# Fitting a nanobody to bacterial glutaredoxin

A glutamate projects from a helix of bacterial glutaredoxin, and the CDR2 loop of a designed nanobody gathers around it, offering hydrogen bonds from side chains and backbone. All structures and binding effects described here come from computation, and none has been measured.

Target sequence: MSTDATPQPIAVTLVHSPACHFCDDAEEALHELSAEYAIDVSVVYIDSPLGRTLVAVHRPAMNPLVLVDGAFFSSGRLPRKKLIKLLESRGARLATAGR

Starting binder, numbered sequentially along its chain: QVQLVETGGGLVQPGGSLRLSCTASGFDEVIPPMNWVRQAPGKGLEWLSRISLSGKYPKYADSVKGRFTISRDNAKNTLYLQMNSLQPDDTAVYFCARLYGFGPGSDILASSWGQGTQVTVSS

Backbone model:
């Protein structure tokens, strides 16, 4: 069977700021989800050059800023149910059971 | 470009301890979760542990839980694996890696690998 449709990891970028409760919560949630979904999680600190650029581009109302495949996904408290629905719709669930 | 270099391997007696380090050089603005993986002689790759970006959320394979501790120091761009109560079947090459997924049931697909450091547990 062709593997061209093999899930590429979906890139999830968290723009993390210091002393940010929602940032810590988002980091933990993304860490847990990466065990179930083919996601490639990266964090960019808000005070880095890239972090400042991403904030300038996306102008999030709250921290953290979360991008999915480079596109704005959320700011503030990570909407976990919305993220899961997106990942499911893209077929990103890992098939780890029964291996 | 980020390079990953493992150090701290060596020969140790059964029951002994060893601390591995993995230093990222050329580290850029993107800070990924990091993993330890090992490969025993003649065996496949075995995922051991993963730690989140902040260092707050470690996870471990059952085979090492309670004996091994992962940590990181982002100020030094360094990942650690403290290994206690080592036994001969812990003999392997140990790698640090950035992985797409993690856990005992996951395929081990890395975007970045270190060169590995040999750990030998023998009398």
């Amino acid at each position: 069977m062709s593997t061209d449709a093999t899930p590429q990891p979906i890139a999830v970028t968290l723009v993390h700021s210091p002393a940010c409760h929602f940032c810590d919560d988002a980091e933990e949630a993304l860490h847990e989800l990466s065990a179930e979904y083919a996601i490639d999680v990266s964090v960019v600190y808000i005070d880095s050059p890239l972090g400042r650029t991403l904030v300038a581009v996306h102008r999030p109302a709250m921290n953290p800023l979360v991008l999915v495949d480079g596109a704005f996904f959320s700011s503030g408290r990570l909407p976990r149910k919305k993220l899961i629905k997106l990942l499911e719709s893209r077929g990103a669930r890992l098939a780890t059971a029964g291996r | 470009q980020v390079q990953l270099v493992e150090t701290g391997g060596g020969l140790v007696q059964p029951g002994g301890s060893l601390r591995l380090s993995c230093t990222a050089s050329g580290f850029d603005e993107v800070i990924p979760p990091m993993n330890w993986v090992r490969q025993a002689p003649g065996k496949g790759l075995e995922w051991l542990s993963r730690i989140s970006l902040s260092g707050k959320y470690p996870k471990y394979a059952d085979s090492v839980k309670g004996r091994f501790t992962i940590s990181r120091d982002n100020a030094k761009n360094t990942l650690y694996l403290q290994m206690n109560s080592l036994q001969p079947d812990d003999t392997a090459v140990y790698f640090c890696a950035r992985l797409y997924g993690f856990g005992p049931g996951s395929d081990i697909l890395a975007s970045s690998w270190g060169q590995g450091t040999q750990v030998t547990v023998s009398s």

That glutamate is the target's E27, and it shares its helix with D24, H31 and S34. Alongside runs a target strand carrying D40, V41, S42 and V43, which the binder's CDR1 and CDR3 reach. Every mutation below is in the binder, and each mutant is compared with the working design, the best one so far.

## 1. R98T

R98 in CDR3 forms a salt bridge with target D40 and a hydrogen bond to target S42. Set against the working design, R98T is predicted to bind worse. The mutant cannot be placed reliably on the target, but threonine is probably too short to reach either partner, and it carries no charge. R98 stays.

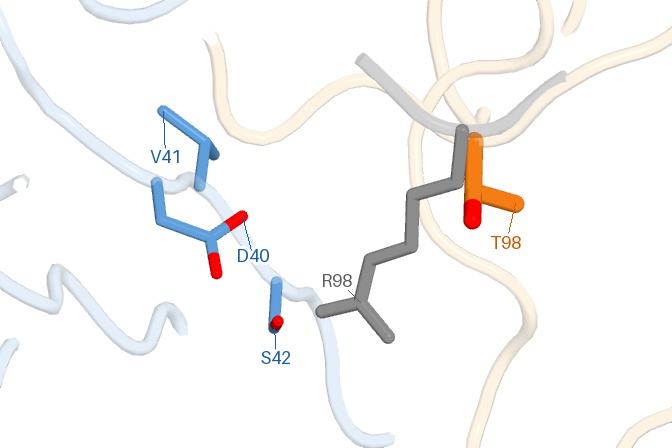
R98T laid onto the earlier pose, with the old side chain gray, the new one orange, and target D40, V41 and S42 blue. The close-ups each come from a single predicted structure, whose polar contacts are dashed; the text counts only contacts that most of the models share.

## 2. V30I, R98Y and D107Q

V30 in CDR1 rests on target S42, R98 engages target D40 and S42, and D107 in CDR3 has no steady partner. With these mutations, predicted affinity falls, and they are set aside. No dependable pose emerges. Losing the arginine is a plausible cause, though the three effects cannot be separated.

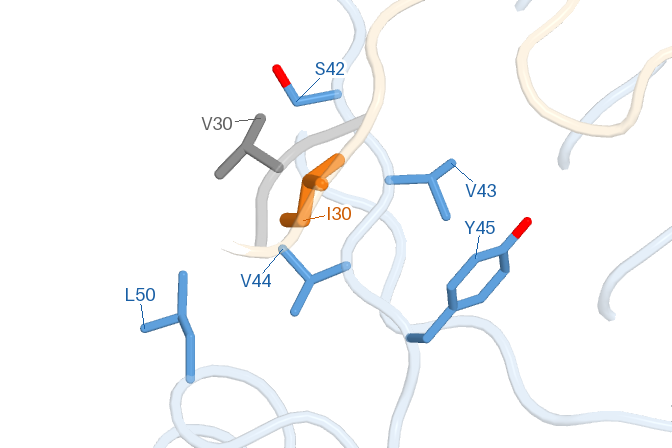
V30I laid onto the earlier pose, near target S42, V43 and V44.

## 3. E29D, Y100A and D107E

E29 in CDR1 lies against target S48, P49 and L50 and hydrogen-bonds to the L50 backbone. In CDR3, Y100 covers target P9 and D40, while the binder's D107 makes no lasting contact. The prediction for this trio is that binding goes down, so it is dropped. The pose is uncertain, and no single mutation can take the blame.

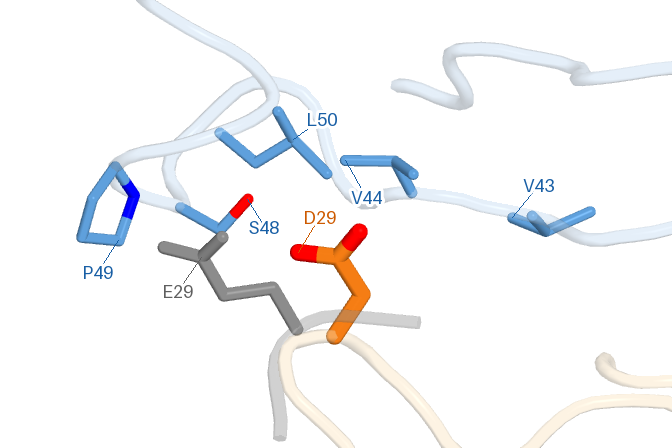
E29D laid onto the earlier pose, near target S48, P49 and L50.

## 4. D107E

Now D107, without a steady target partner, is lengthened on its own. This mutant's computed binding is weaker than that of the working design, and D107 stays. Its placement is unresolved, and the contacts do not explain the loss. The same mutation may have contributed to the result for mutant 3.

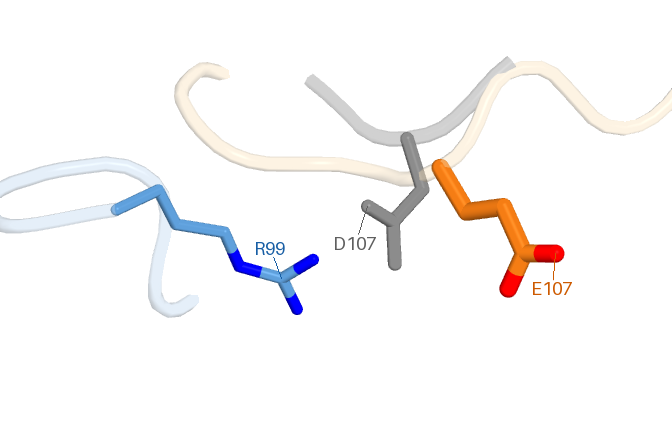
D107E laid onto the earlier pose, with target R99.

## 5. P32F

P32 in CDR1 only grazes target V41. Compared with the working design, P32F is predicted to bind better, and it is carried forward.

The phenylalanine also just grazes that valine. Elsewhere, binder L109 meets target P7 and binder S111 hydrogen-bonds to target D40, while binder L53 loses its backbone hydrogen bond to target E27. The benefit therefore seems indirect, perhaps a shift in how the loops sit.

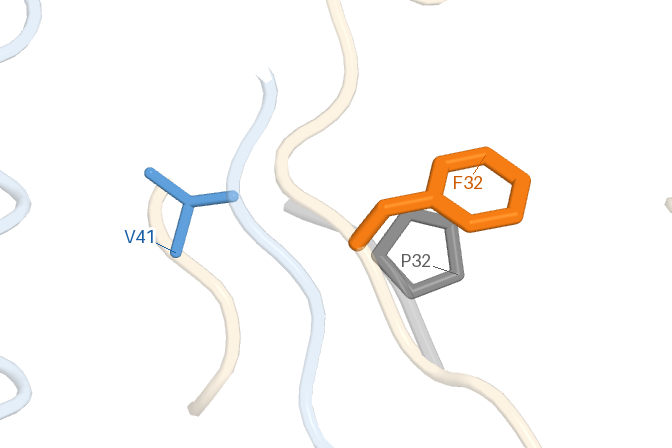
P32F beside target V41.

## 6. S111R

S111 in CDR3 now hydrogen-bonds to target D40. With S111R, modelled affinity falls sharply, so serine stays. No trustworthy pose results. An arginine near an aspartate looks attractive, but it may be too bulky here, and binder R98 already supplies a positive charge.

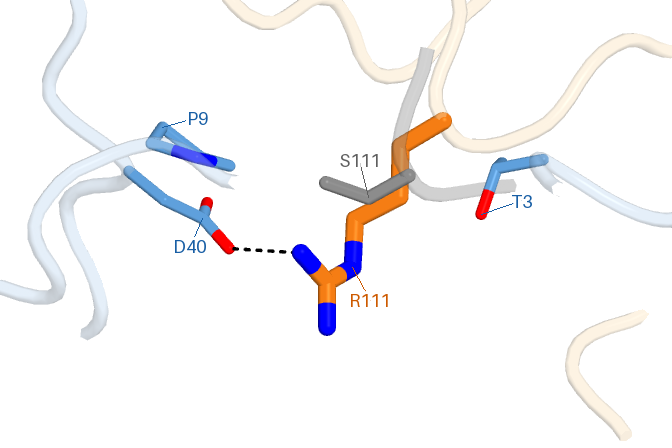
S111R with target T3, P9 and D40.

## 7. Y100V

In the working design, Y100 lies over target P9 and A38. The computed verdict on Y100V is that binding is far down, and it is discarded. The mutant has no well-defined position on the target. A short, branched valine probably cannot span the surface that the tyrosine ring covers.

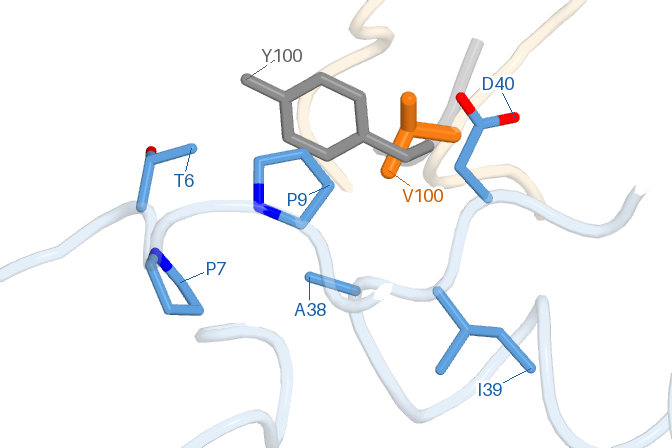
Y100V near target P9, A38 and D40.

## 8. I31S

I31 in CDR1 pairs its backbone with that of target V43 and leans its side chain on target Y45. The predicted binding of I31S is on par with that of the working design, which keeps I31.

Serine preserves the backbone bond but gives up the tyrosine contact. Binder L53 regains its backbone bond to target E27, and binder Y100 touches target D40 again. Either these compensate, or the backbone matters more here than the side chain.

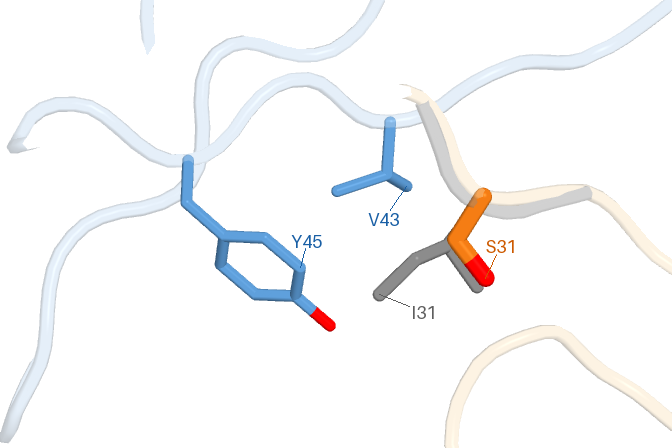
I31S with target V43 and Y45.

## 9. Y100P

Proline replaces Y100, the ring resting on target P9 and A38. Relative to the working design, the mutant is predicted to bind far worse, and Y100 remains. No reliable arrangement emerges. Like valine, proline lacks the ring's reach, and it may also distort CDR3 by constraining the backbone.

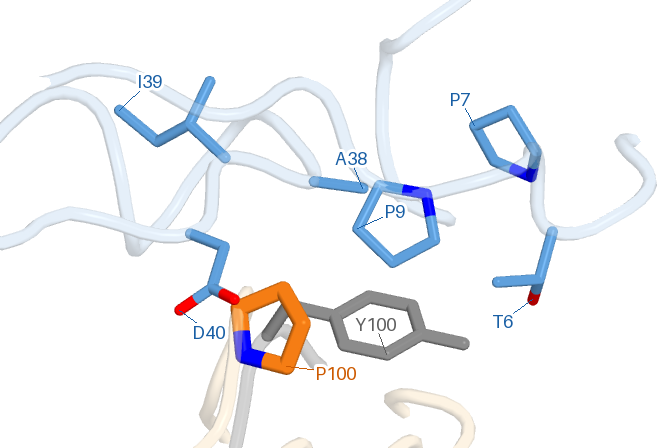
Y100P near target P9, A38 and I39.

## 10. L53F

L53 in CDR2 sits between helix and strand, against target E27, S42 and V43. With L53F, predicted affinity rises greatly, and this becomes the working design.

F53 contacts target H16, E27 and V43. Farther away, binder R98 gains a hydrogen bond to target S42, binder Y100 meets target D40, and binder G105 pairs backbones with target A97. Phenylalanine may fit this junction better than leucine and help the whole binder settle.

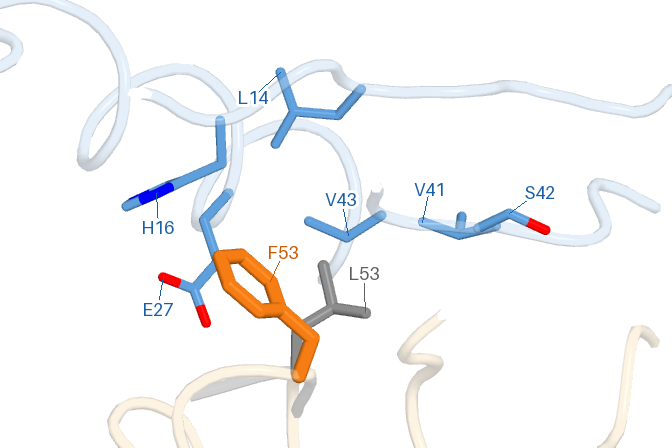
L53F among target H16, E27, S42 and V43.

## 11. F102L

F102 in CDR3 presses on S34 and A35 of the target helix. The forecast for F102L is that binding is down, so F102 stays. Leucine only brushes target S34, A35 and L94, although binder Y100 gains a backbone hydrogen bond with target I39. A broad ring probably covers these small helix residues more fully.

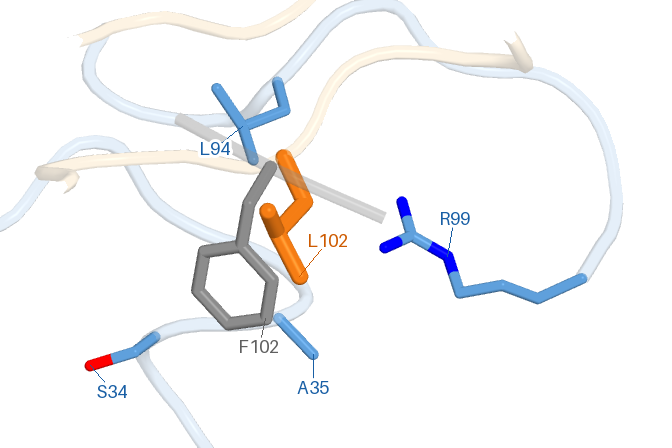
F102L with target S34, A35 and L94.

## 12. F53Q

F53, which touches target H16, E27 and V43, becomes a polar glutamine. Computed binding is about equal to that of the working design, which retains F53.

Q53 keeps target E27 and V43 but loses the histidine. Neither aromaticity nor that contact therefore seems essential to the advantage over leucine. Phenylalanine and glutamine both reach farther and end in a flat group, which may be what suits this spot.

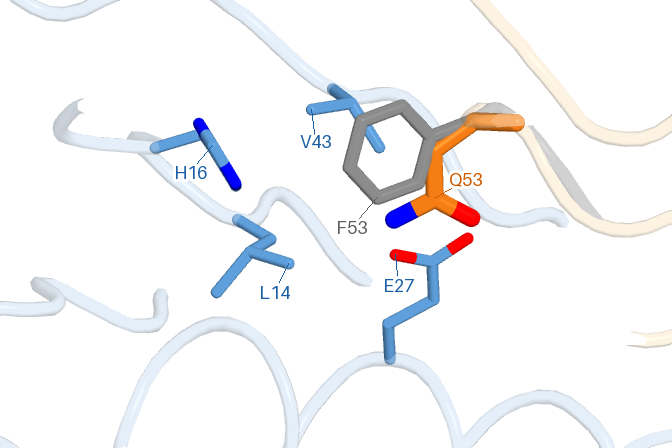
F53Q with target H16, E27 and V43.

## 13. F32R

F32 makes only glancing contact with target V41. Against the working design, F32R is predicted to be roughly equivalent, and it is not adopted.

Arginine skims target V41 and S42. Meanwhile, binder R98 loses its links to target D40 and S42, and binder S111 loses its bond to target D40. The contacts do not explain why this costs so little, a caution against treating any one modelled bond as indispensable.

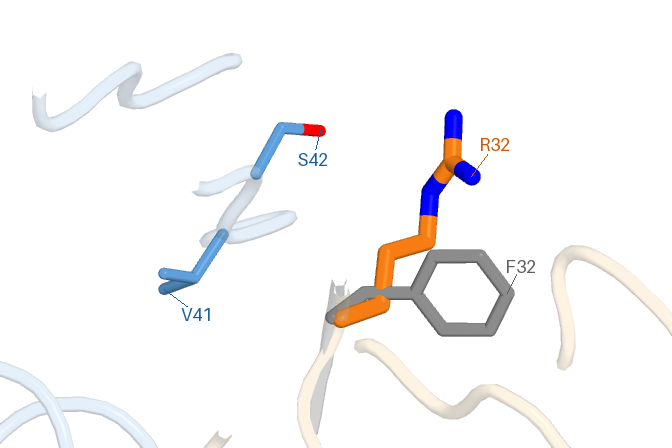
F32R beside target V41 and S42.

## 14. S54I, K56R and S106A

In CDR2, S54 hydrogen-bonds to target E27 through backbone and side chain, and K56 forms a salt bridge with target D24. S106 in CDR3 lightly touches target A95, T96 and A97. With all three mutated, expected affinity drops steeply, and none is kept.

I54 merely rests against the glutamate, R56 and A106 have no steady partners, and binder G105 loses its bond to target A97. Stripping polar partners from the acidic helix is the likeliest cause, though no mutation is isolated.

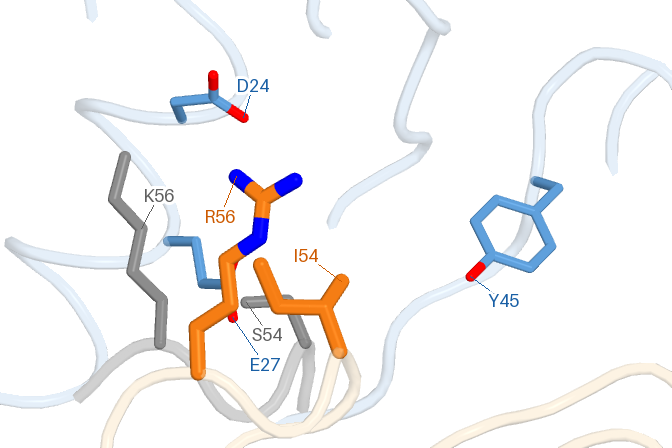
S54I and K56R with target D24, E27 and Y45.

## 15. E29D, F32P and P58T

E29 contacts target P49 and L50 and hydrogen-bonds to the L50 backbone. F32 grazes target V41, and P58 in CDR2 grazes target H31. The prediction for this combination is that binding is up, and all three go forward.

D29 keeps the hydrogen bond and lies against target S48 and L50, while P32 and T58 remain marginal contacts. Binder F53 now reaches target Y45, and binder Y57 loses its backbone bond to target H31. Restoring one proline and removing another may reseat the loops, but the credit belongs to the set. Notice that it reverses mutant 5, which suggests that a residue's value depends on its surroundings.

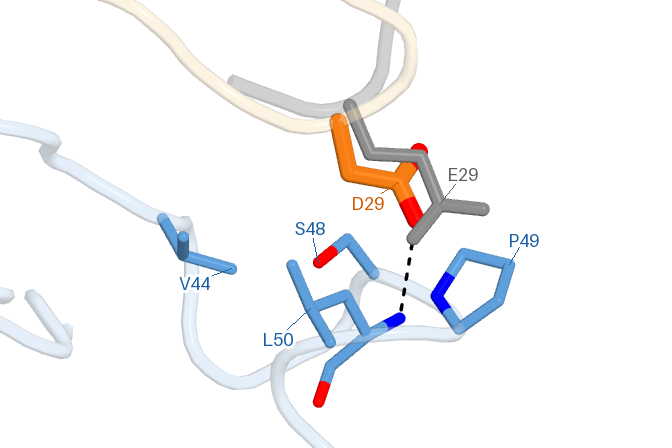
E29D near target S48, P49 and L50.

## 16. S106V

S106 now hydrogen-bonds to the backbone of target A95. The modelled binding of S106V about matches that of the working design, so serine stays. Valine sits against target L94 instead, apparently trading a polar contact for a nonpolar one of similar worth.

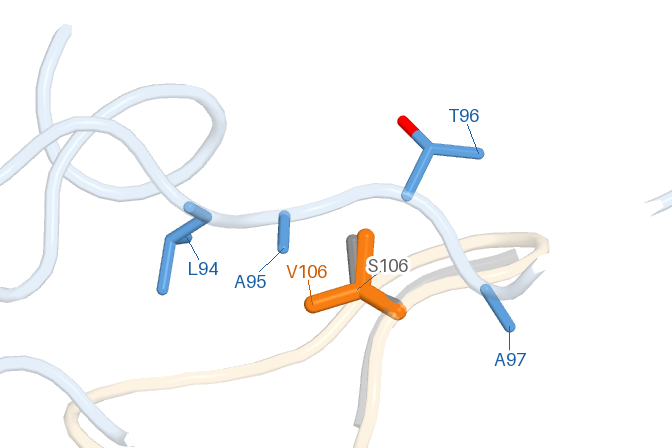
S106V with target L94, A95, T96 and A97.

## 17. L109W

L109 in CDR3 scarcely reaches target L94. Next to the working design, L109W is predicted to bind about equally, and leucine stays. Tryptophan lies on target T6 and P7, while binder Y100 loses contact with target A38. The gain and the loss may cancel.

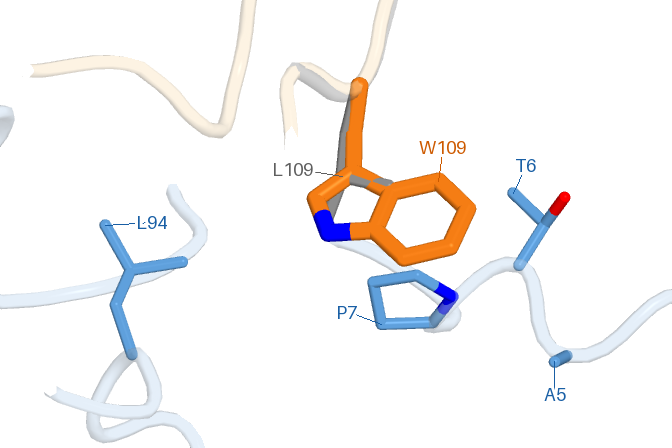
L109W near target T6, P7 and L94.

## What this target wants from a binder

The best design overall is mutant 15, predicted to bind far better than the start and modelled with a confident interface. It differs from the start by E29D, L53F and P58T.

Final sequence: QVQLVETGGGLVQPGGSLRLSCTASGFDDVIPPMNWVRQAPGKGLEWLSRISFSGKYTKYADSVKGRFTISRDNAKNTLYLQMNSLQPDDTAVYFCARLYGFGPGSDILASSWGQGTQVTVSS

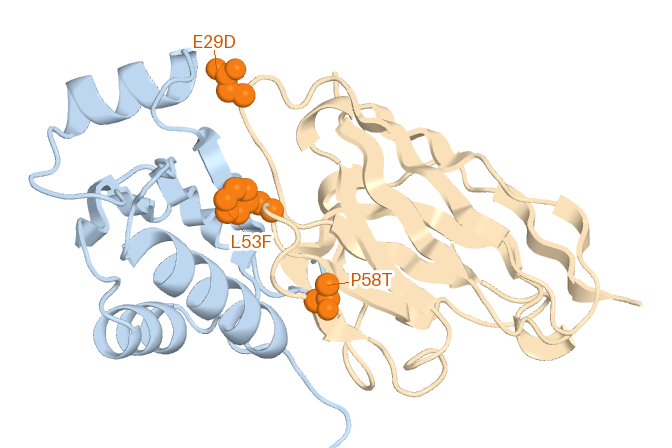
The final complex, with the target pale blue, the binder pale orange, and side chains that differ from the start as orange spheres.

At the target helix, the predictions favor polar partners for the acids: small hydroxyl side chains at binder positions 52 and 54 for target E27, and lysine at 56 for target D24. Binder Y57 lies along this helix, and a ring at binder position 102 covers target S34 and A35. At binder position 53, phenylalanine is favored over leucine, and glutamine does about as well.

Along the target strand, they favor backbone pairing between binder position 31 and target V43, with binder R98 and a small S111 facing target D40. Binder Y100 supplies a broad ring over target P9 and A38, and an acidic residue at binder position 29 meets the backbone of target L50.

Binder positions 31, 32, 106 and 109 tolerate the single substitutions tried. The predictions disfavor shrinking the binder's rings at 100 and 102, replacing R98, putting arginine at 111, lengthening D107, and the combined change that removes CDR2's polar bonds to the acidic helix.